The site on this arylamine N-acetyltransferase from Bacillaceae posed a problem of mixed chemistry. Built largely from loops, it placed aromatic side chains and glycine backbone between a pair of arginines and a pair of glutamates. A helical minibinder of 94 residues had to cover nonpolar surface while accommodating polar backbone and charges of both signs.

Target sequence: MNTWISDYLQTLKLKQETPSRKYLKKIIRAHVRTFPFENVSKLLMHQQYKGSAPIPSIEKFLEDHWKYHTGGTCFALNSCLFDLLKSLGFKGHLIRPGEEHMAIILHDPETNGRLLYVDVGTTAPLFDPIPFHGRKHSIPPFAGEKLLFLPGEEFGEYTYIRVRGDQITDKKWTFSVFDQMKLEDFEPWVTLTFKKEALFMNVLRCQLWQPEKRRGLSLVNRKFTIRNGNGGVLTKILPNRNTLQQVLMDEFKMPKLPVTEALDILSDKGVDIFSENP

Starting binder sequence: SEIEELLKLLKKAYEKAEKIAKGEEDSSELKMLYKAFQIQLKNTDDDDVKELVEDAIDYLYQLLVIIELNGGILKKEDLSGLEELIKKVEEKAK

A model of the two together, with the target as the first chain:
């Protein structure tokens, strides 16, 4: 076994198994509870590279997690997972469902001709591989969210829709499951996410699923939200850096996340997440 | 009847899939039949027939995926599931 494969599985607290739908489900659920969706790592990489940074290697991704409790945004999370899945014997390819998004299409190891959607980089409650059937497919609601994959007019085309409560969010992507992308094809889109005006260059974001507690944790600037699996929501406005660090320690279990450094970078850019100005 | 109409479409789909496997046709007509099953599902009232139409959609989808991933190539062994579905529908049409 390659050293990084063993380290990745150990970080996920999983044994190596042959490809199966059950094993894939274990991997996805372990991944979303272990690696946060966060832009702290992105802000630090922008500072380190004095501009756009590459998608991290798997070794750096894992080492940064052990040292700093980091995960990443969609590109880091899905690319590293895809490399792990390939190394474990799964077959598939990457797709670009949205302009600045990456997702994984896998061949179902148990059903020839079935494709599965896998996405650990979207902050949506995608805990299972989602099969494409040529029919509308909805995922059971979780934490007040409903996800839809609607077949398009062209074969293999789908529209992904994310619904929160009764409201369709702005997250609506149209893509083909056959538009195979290589990792290098994402480089222009990764670069766009580092531009001065890019969303994750101008906000503090951290999100983690806790499936065992049937809930999700979300931090957007100073707004801390707990979303229960049944749809209940608890929101707290955090008054200062010390309280924000305490929430990361106590609720997220991520005391090593270098949030102070990220906040300093945002402040240097003129972004004060604790400003009272509307 | 709805079951007899389904059987007609399934036999036509099998015929087209078989010609694709022999290299005699491309997938265009099989895609049209796949869309026809999707329309039939919307117009089907009987729950037992709906399940069979859903099975037909799922199986044709899988065949079309195989064709797309393999450069237009389909193998005869890929058709066994469709053949079994036809037999199941024939039994219910009695």
């Amino acid at each position: 076994m390659n050293t990084w494969i063993s380290d990745y599985l150990q970080t996920l607290k999983l044994k190596q198994e042959t490809p199966s739908r059950k094993y894939l489900k274990k991997i996805i659920r372990a991944h979303v509870r272990t690696f946060p969706f966060e832009n702290v790592s992105k802000l630090l990489m922008h500072q380190q590279y004095k501009g756009s940074a590459p998608i991290p290697s798997i070794e750096k991704f894992l080492e940064d997690h052990w040292k700093y409790h980091t995960g990443g945004t969609c590109f880091a999370l899905n690319s590293c997972l895809f490399d792990l899945l390939k190394s474990l014997g799964f077959k598939g390819h990457l797709i670009r469902p949205g302009e600045e998004h990456m997702a994984i299409i896998l061949h179902d190891p148990e059903t020839n001709g079935r494709l599965l959607y896998v996405d650990v980089g979207t902050t949506a409650p995608l805990f299972d591989p989602i099969p494409f059937h040529g029919r509308k497919h909805s995922i059971p609601p979780f934490a007040g969210e409903k996800l839809l994959f609607l077949p398009g007019e062209e074969f293999g085309e789908y529209t992904y829709i994310r619904v929160r409560g009764d409201q369709i969010t702005d997250k609506k992507w149209t893509f083909s499951v056959f538009d195979q992308m290589k990792l290098e094809d994402f480089e222009p889109w990764v670069t766009l996410t580092f531009k001065k005006e890019a969303l994750f260059m101008n906000v503090l974001r951290c999100q983690l699923w806790q499936p065992e507690k049937r809930r999700g944790l979300s931090l957007v600037n100073r707004k801390f939200t707990i979303r229960n699996g049944n749809g209940g929501v608890l929101t707290k406005i955090l008054p200062n850096r010390n309280t924000l660090q305490q929430v990361l320690m106590d609720e997220f279990k991520m005391p090593k996340l270098p949030v102070t450094e990220a906040l300093d970078i945002l402040s240097d850019k003129g972004v004060d997440i604790f400003s009272e100005n509307p | 009847s709805e079951i007899e109409e389904l059987l007609k479409l399934l036999k036509k789909a099998y015929e087209k899939a078989e010609k694709i496997a022999k290299g005699e046709e491309d997938s265009s007509e099989l895609k049209m039949l796949y869309k026809a099953f999707q329309i039939q599902l919307k117009n089907t009232d009987d729950d037992d027939v709906k399940e069979l139409v859903e099975d037909a959609i799922d199986y044709l989808y899988q065949l079309l995926v195989i064709i797309e991933l393999n450069g237009g190539i389909l193998k005869k062994e890929d058709l066994s599931g469709l053949e079994e579905l036809i037999k199941k529908v024939e039994e219910k049409a009695k």

All structures and binding effects described here were computed, not measured.

In the starting model, the binder's third helix supplied most of the interface. Its Y61 lay among the target's F132, H133, G134, F155 and Y158, while its E54 and D58 paired with the target's R135. The second helix added contacts to G134 and F155. Throughout, residues numbered above 100 belong to the target, and the rest to the binder. A script chose the replacements, and each variant was made from and compared with the parent, the best design up to that point.

## Isoleucine at position 61

For the Y61I variant, binding was expected to be on par with the parent's. The tyrosine had spanned F132, H133, G134 and F155 and formed a hydrogen bond with Y158, whereas isoleucine kept only H133. Meanwhile, the binder's Y34 left G134 for E153, E154 and a hydrogen bond to the G152 backbone, which may have offset the loss. The parent was retained.

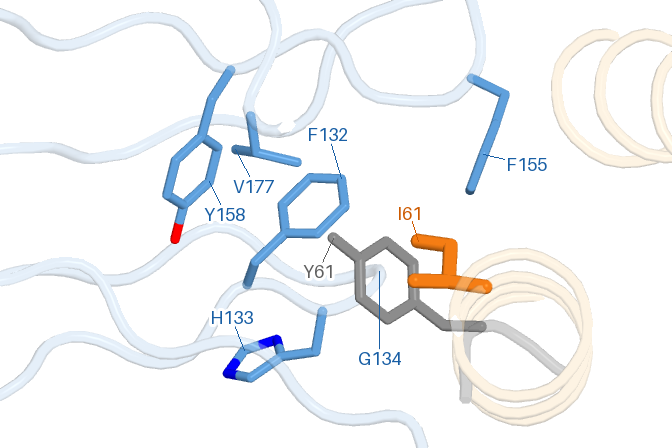
Y61I beside target residues F132, H133, G134, F155 and Y158, with the old side chain in gray, the new one in orange and the target's residues in blue. Throughout, dashed lines are the polar contacts of just the one model drawn; the text counts only contacts that most of the models share.

## Asparagine at position 78

With D78N swapped in, the binder was predicted to bind much like the parent. The aspartate, on the fourth helix, had formed a hydrogen bond with the target's N112, which the neutral amide only grazed. That bond appeared to be worth little, perhaps because water could satisfy the same groups. The replacement was not kept.

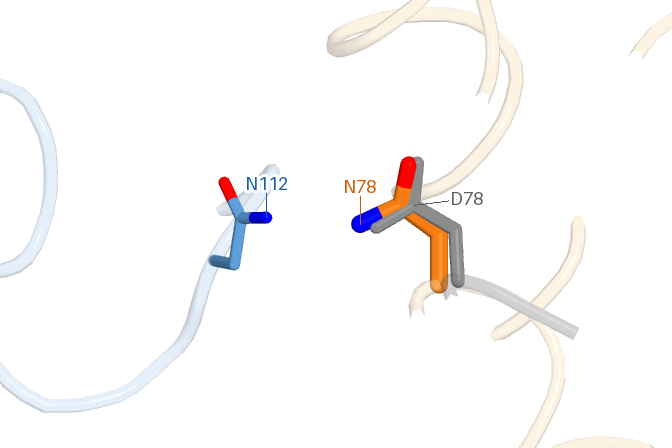
D78N beside the target's N112.

## Positions 54 and 78

For E54W with D78T, modelled binding to the target was far lower. Tryptophan lay against G134 and R135 but could not reproduce the glutamate's salt bridge to the arginine, and threonine made no lasting contact. The binder's Y34 and Q38 also lost their hold on G134. Since D78N had given up the N112 bond harmlessly, suspicion fell on position 54, although neither replacement was tested alone. Both were discarded.

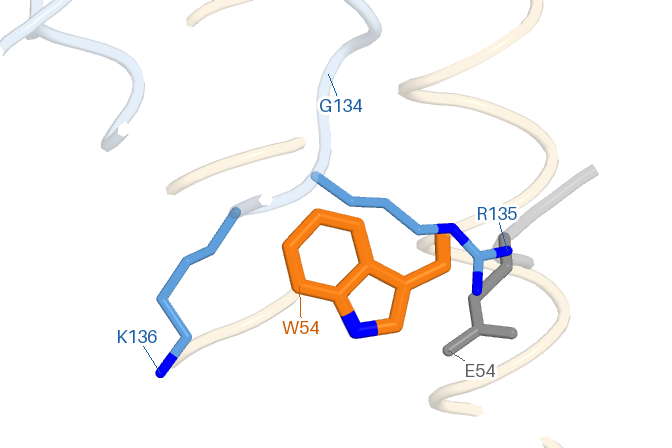
E54W with the target's G134, R135 and K136.

## Glutamate at 61, threonine at 65

By the model's reckoning, the variant carrying Y61E and V65T was about as good a binder as the parent. Glutamate retained only F155 from the tyrosine's surroundings. Threonine, a helical turn along and similar in shape to valine, stayed against G113, L115 and F178 but left F155. The hydrogen bond from Q38 to G134 also disappeared. The contacts did not explain why these losses cost so little, and the parent stood.

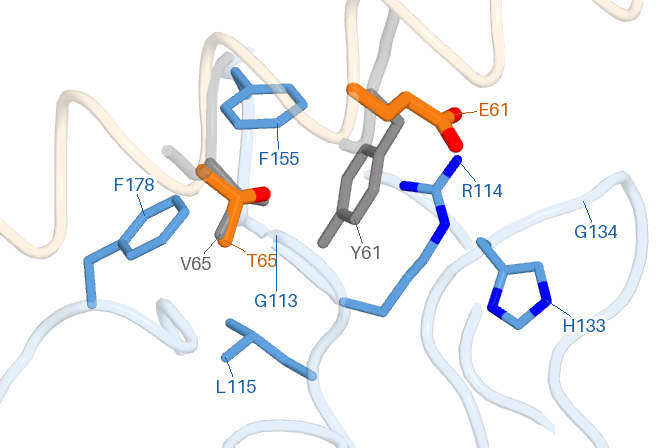
Y61E and V65T among the target's G113, L115, H133, G134, F155 and F178.

## Glutamate at 61, phenylalanine at 62

The next change was Y61E with Q62F, and the computed verdict was strongly destabilizing for binding. Here the glutamate touched H133 and formed a hydrogen bond with the G134 backbone, while phenylalanine added N112 to the glutamine's contact with G113. Y34 and I57 drew away from G134, and E54 fitted less closely against R135. Y61E had been tolerated beside V65T, so a bulky ring against a polar loop was a plausible cause, though the combination itself may have been responsible. The pair was dropped.

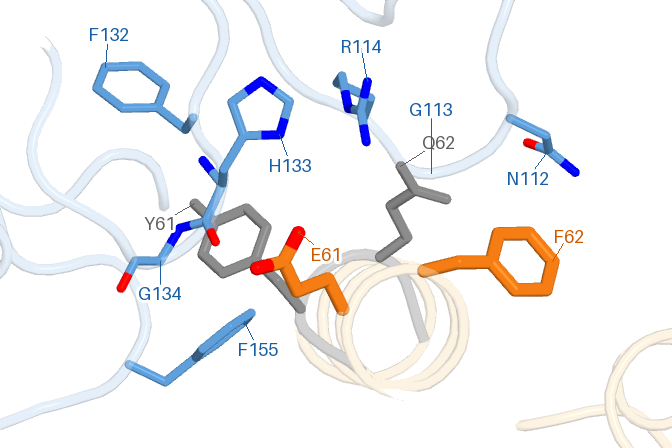
Y61E and Q62F with the target's N112, G113, H133, G134 and F155.

## Positions 38 and 57

Together, Q38R and I57A had no appreciable effect on predicted binding. On the second helix, arginine gave up the glutamine's hydrogen bond to the G134 backbone and merely brushed G134 and P151. On the third, alanine lacked the reach that had brought isoleucine against G134 and R135. These contacts seemed dispensable in this parent, which remained in place.

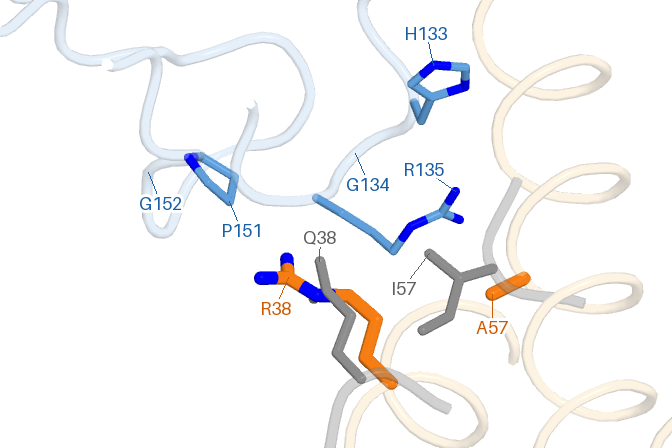
Q38R and I57A near the target's G134, R135 and P151.

## Glutamate at position 66

For the I66E variant, binding was expected to be weaker than the parent's. Isoleucine had rested against N112 and G113. Glutamate kept G113 and gained a hydrogen bond to its backbone, but lost N112, and contacts with G134 and R135 loosened elsewhere. The new bond probably did not repay those losses and the cost of stripping water from a carboxylate. I66 stayed.

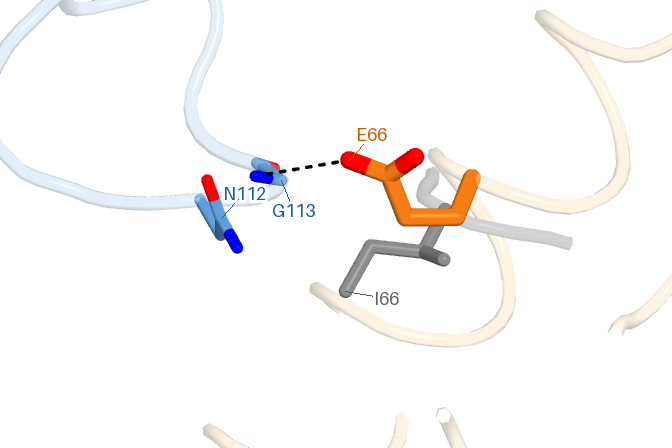
I66E beside the target's N112 and G113.

## Asparagine at 58, isoleucine at 61

With D58N and Y61I swapped in, the design ended up a far weaker binder in the model. Asparagine touched H133 but lost the aspartate's salt bridge to R135, and isoleucine reached only F155. V65 also left F155, while a salt bridge appeared between the binder's K35 and E154. Because Y61I alone had been neutral, the comparison implicated D58N and suggested that negative charge at position 58 mattered, at least once the tyrosine was gone. Neither replacement was kept.

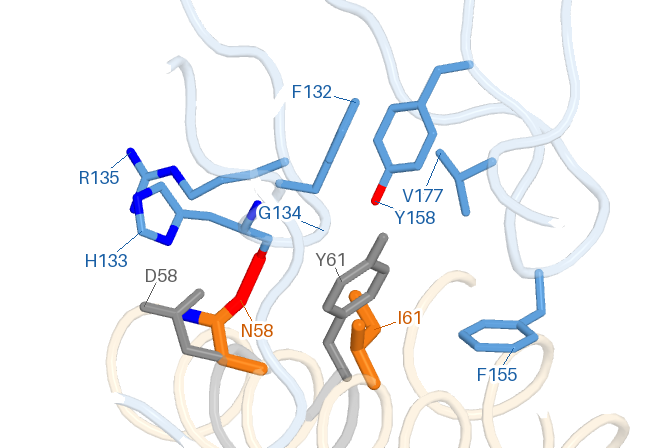
D58N and Y61I with the target's H133, G134, R135, F155 and Y158.

## Tryptophan at 61, threonine at 65

For Y61W with V65T, predicted binding to the target was higher. Tryptophan covered the residues that tyrosine had touched and extended to G156, exchanging the hydrogen bond with Y158 for one with the F132 backbone. Threonine again sat against G113, L115 and F178. Around them, new salt bridges joined K35 to E154, K42 to E153 and D58 to R114.

An indole offers both a broad nonpolar face and an NH donor, which plausibly suited a patch made of aromatic rings and loop backbone. Neither replacement was tested alone, however, so the gain belonged to the pair. This variant became the parent.

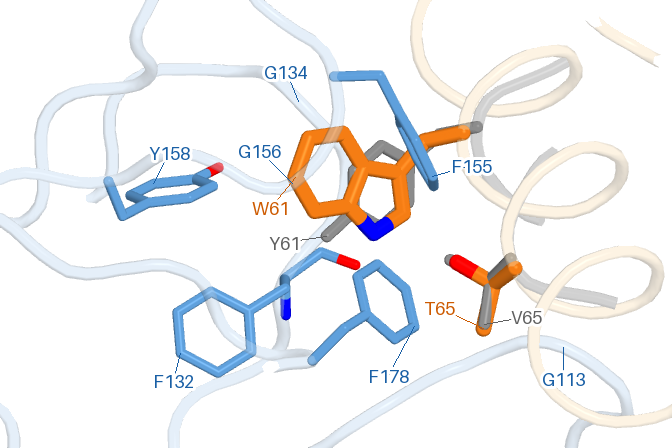
Y61W and V65T among the target's G113, F132, F155, G156, Y158 and F178.

## Positions 65 and 66

By the model's reckoning, the variant with T65F and I66H was a weaker binder than the new parent. Phenylalanine reached the same residues as threonine despite its bulk, and histidine lost the isoleucine's contacts with N112 and G113. The binder's Q62 also let go of that loop. Hydrogen bonds gained by D58 and W61 apparently did not make up for the poorer fit there, and the pair was rejected.

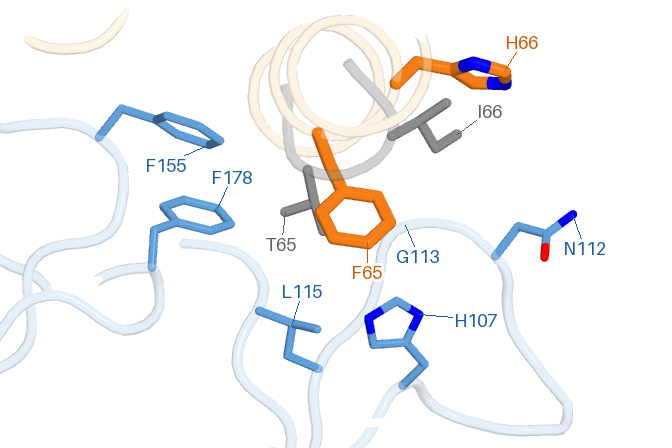
T65F and I66H with the target's N112, G113, L115 and F178.

## Leucine at position 39

The change was I39L, and the computed verdict was neutral for binding. Isoleucine, on the second helix, had only skimmed E153, and leucine made no persistent contact. The salt bridge from K42 to E153 lapsed while I57 gained contact with R135. This was consistent with a conservative exchange at the rim of the interface, and the parent was unchanged.

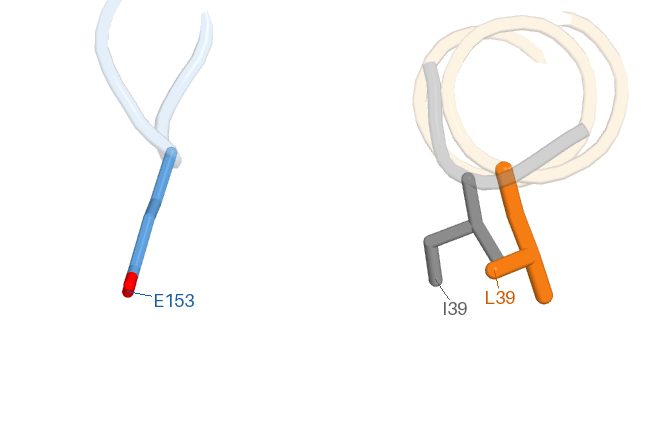
I39L near the target's E153.

## Aspartates at 38 and 68

Q38D with E68D greatly weakened predicted binding. D68 still touched F178, as the glutamate had, but D38 lost the hydrogen bond to the G134 backbone. Along the second helix, K31 left F155, Y34 left G134 and K35 lost its salt bridge to E154. Arginine at position 38 had forfeited the same hydrogen bond without evident harm in the earlier parent, so the likelier difficulty was a negative charge near the target's acidic loop. A contribution from E68D could not be excluded, and both were discarded.

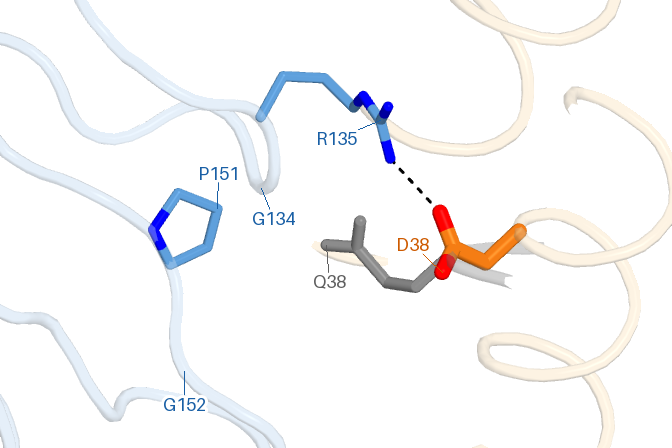
Q38D with the target's G134, R135, P151 and G152.

## Positions 64 and 65

For the variant combining L64I and T65M, binding was expected to be weaker than the parent's. Isoleucine preserved the leucine's contact with F155, and methionine added F155 to the threonine's partners. However, the hydrogen bond from W61 switched from the F132 backbone to Y158, and the salt bridges from K42 to E153 and D58 to R114 were lost. The reshaped side chains may have nudged the neighboring tryptophan out of its preferred seat. The parent was retained.

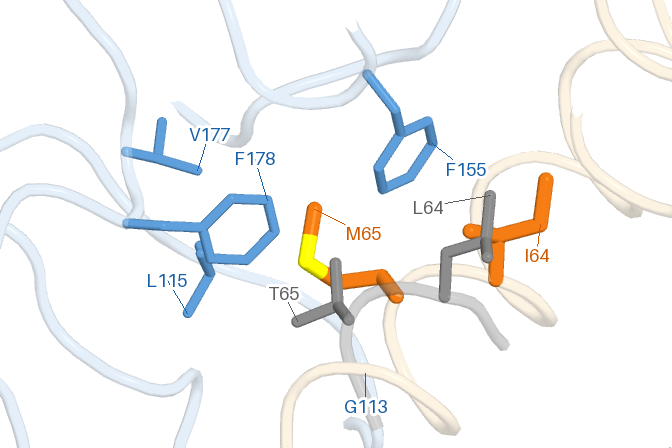
L64I and T65M among the target's G113, L115, F155, V177 and F178.

## Arginine at position 35

With K35R swapped in, the binder was predicted to bind about as well as the parent. Lysine had lain along E153 and E154 and paired with the latter, whereas arginine paired with E153, which K42 relinquished. Other contacts came and went, but either cation seemed able to serve this acidic loop. K35 was kept.

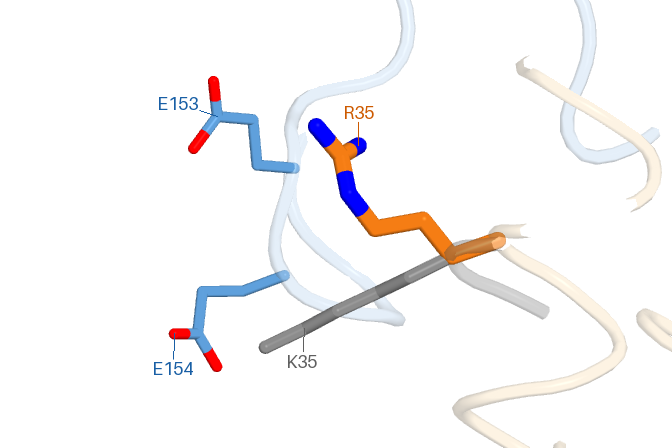
K35R beside the target's E153 and E154.

## Glutamate at position 58

For D58E, computed binding to the target was higher. Glutamate preserved the salt bridges to R114 and R135 and also settled against H133. Elsewhere, D55 gained a salt bridge to R135 and I39 closed on E153, although Y34 left G134. The extra methylene probably let the same charge meet the arginines with a closer fit. D58E was carried forward into the parent.

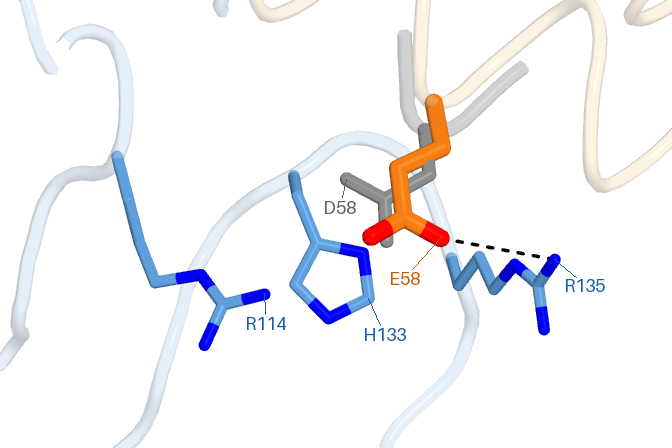
D58E with the target's R114, H133 and R135.

## Asparagine at 38, tyrosine at 61

By the model's reckoning, the variant with Q38N and W61Y was a far weaker binder than the parent. The shorter amide lost the hydrogen bond to G134 and the contacts with P151 and E153. Tyrosine kept F132, H133, G134 and F155, but gave up the hydrogen bond to the F132 backbone and no longer reached G156, Y158 or V177. K31 and K35 lost contacts too. Reduced reach at either position could have contributed, and neither replacement was adopted.

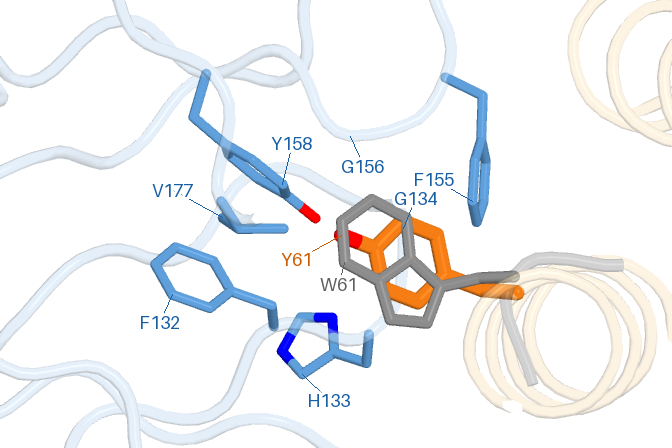
W61Y among the target's F132, H133, G134, F155, G156, Y158 and V177.

## The resulting design and its site

The best design overall carried D58E, Y61W and V65T. It was predicted to bind far better than the starting design, and its interface was modelled with confidence.

Final binder sequence: SEIEELLKLLKKAYEKAEKIAKGEEDSSELKMLYKAFQIQLKNTDDDDVKELVEDAIEYLWQLLTIIELNGGILKKEDLSGLEELIKKVEEKAK

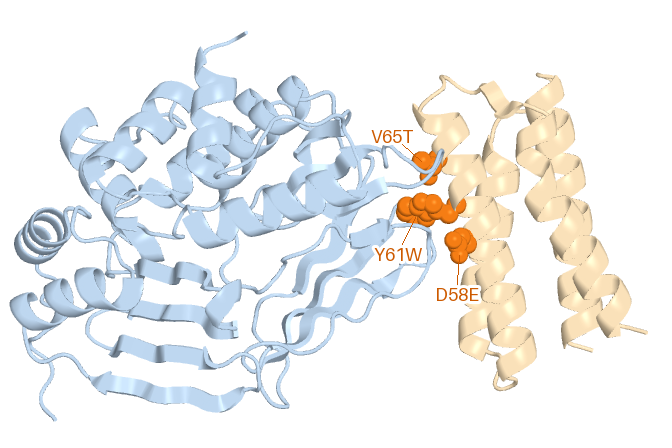
The whole final complex, with the target in pale blue, the binder in pale orange and the side chains that differ from the start as orange spheres.

The predictions favored an interface centered on positions 58 and 61 of the third helix. Position 58 called for an acid, preferably glutamate, to pair with the target's R114 and R135. Position 61 tolerated smaller residues in some settings but did best as tryptophan, spread over the aromatic patch and bonded to the F132 backbone, in company with a compact threonine at 65. Nonpolar L64, I66 and L69 extended the contact to F155, the N112 loop and H107. On the second helix, the favored design kept glutamine at 38 and set cations at 35 and 42 against E154 and E153, with lysine or arginine acceptable at 35. Positions 39 and 78 accepted conservative changes.

The predictions argued against glutamate at 66 and, at least without an aromatic residue at 61, against neutralizing position 58. With less certainty, because the replacements came in pairs, they also disfavored tryptophan at 54, phenylalanine at 62, large side chains at 65, histidine at 66 and the shorter aspartate or asparagine at 38.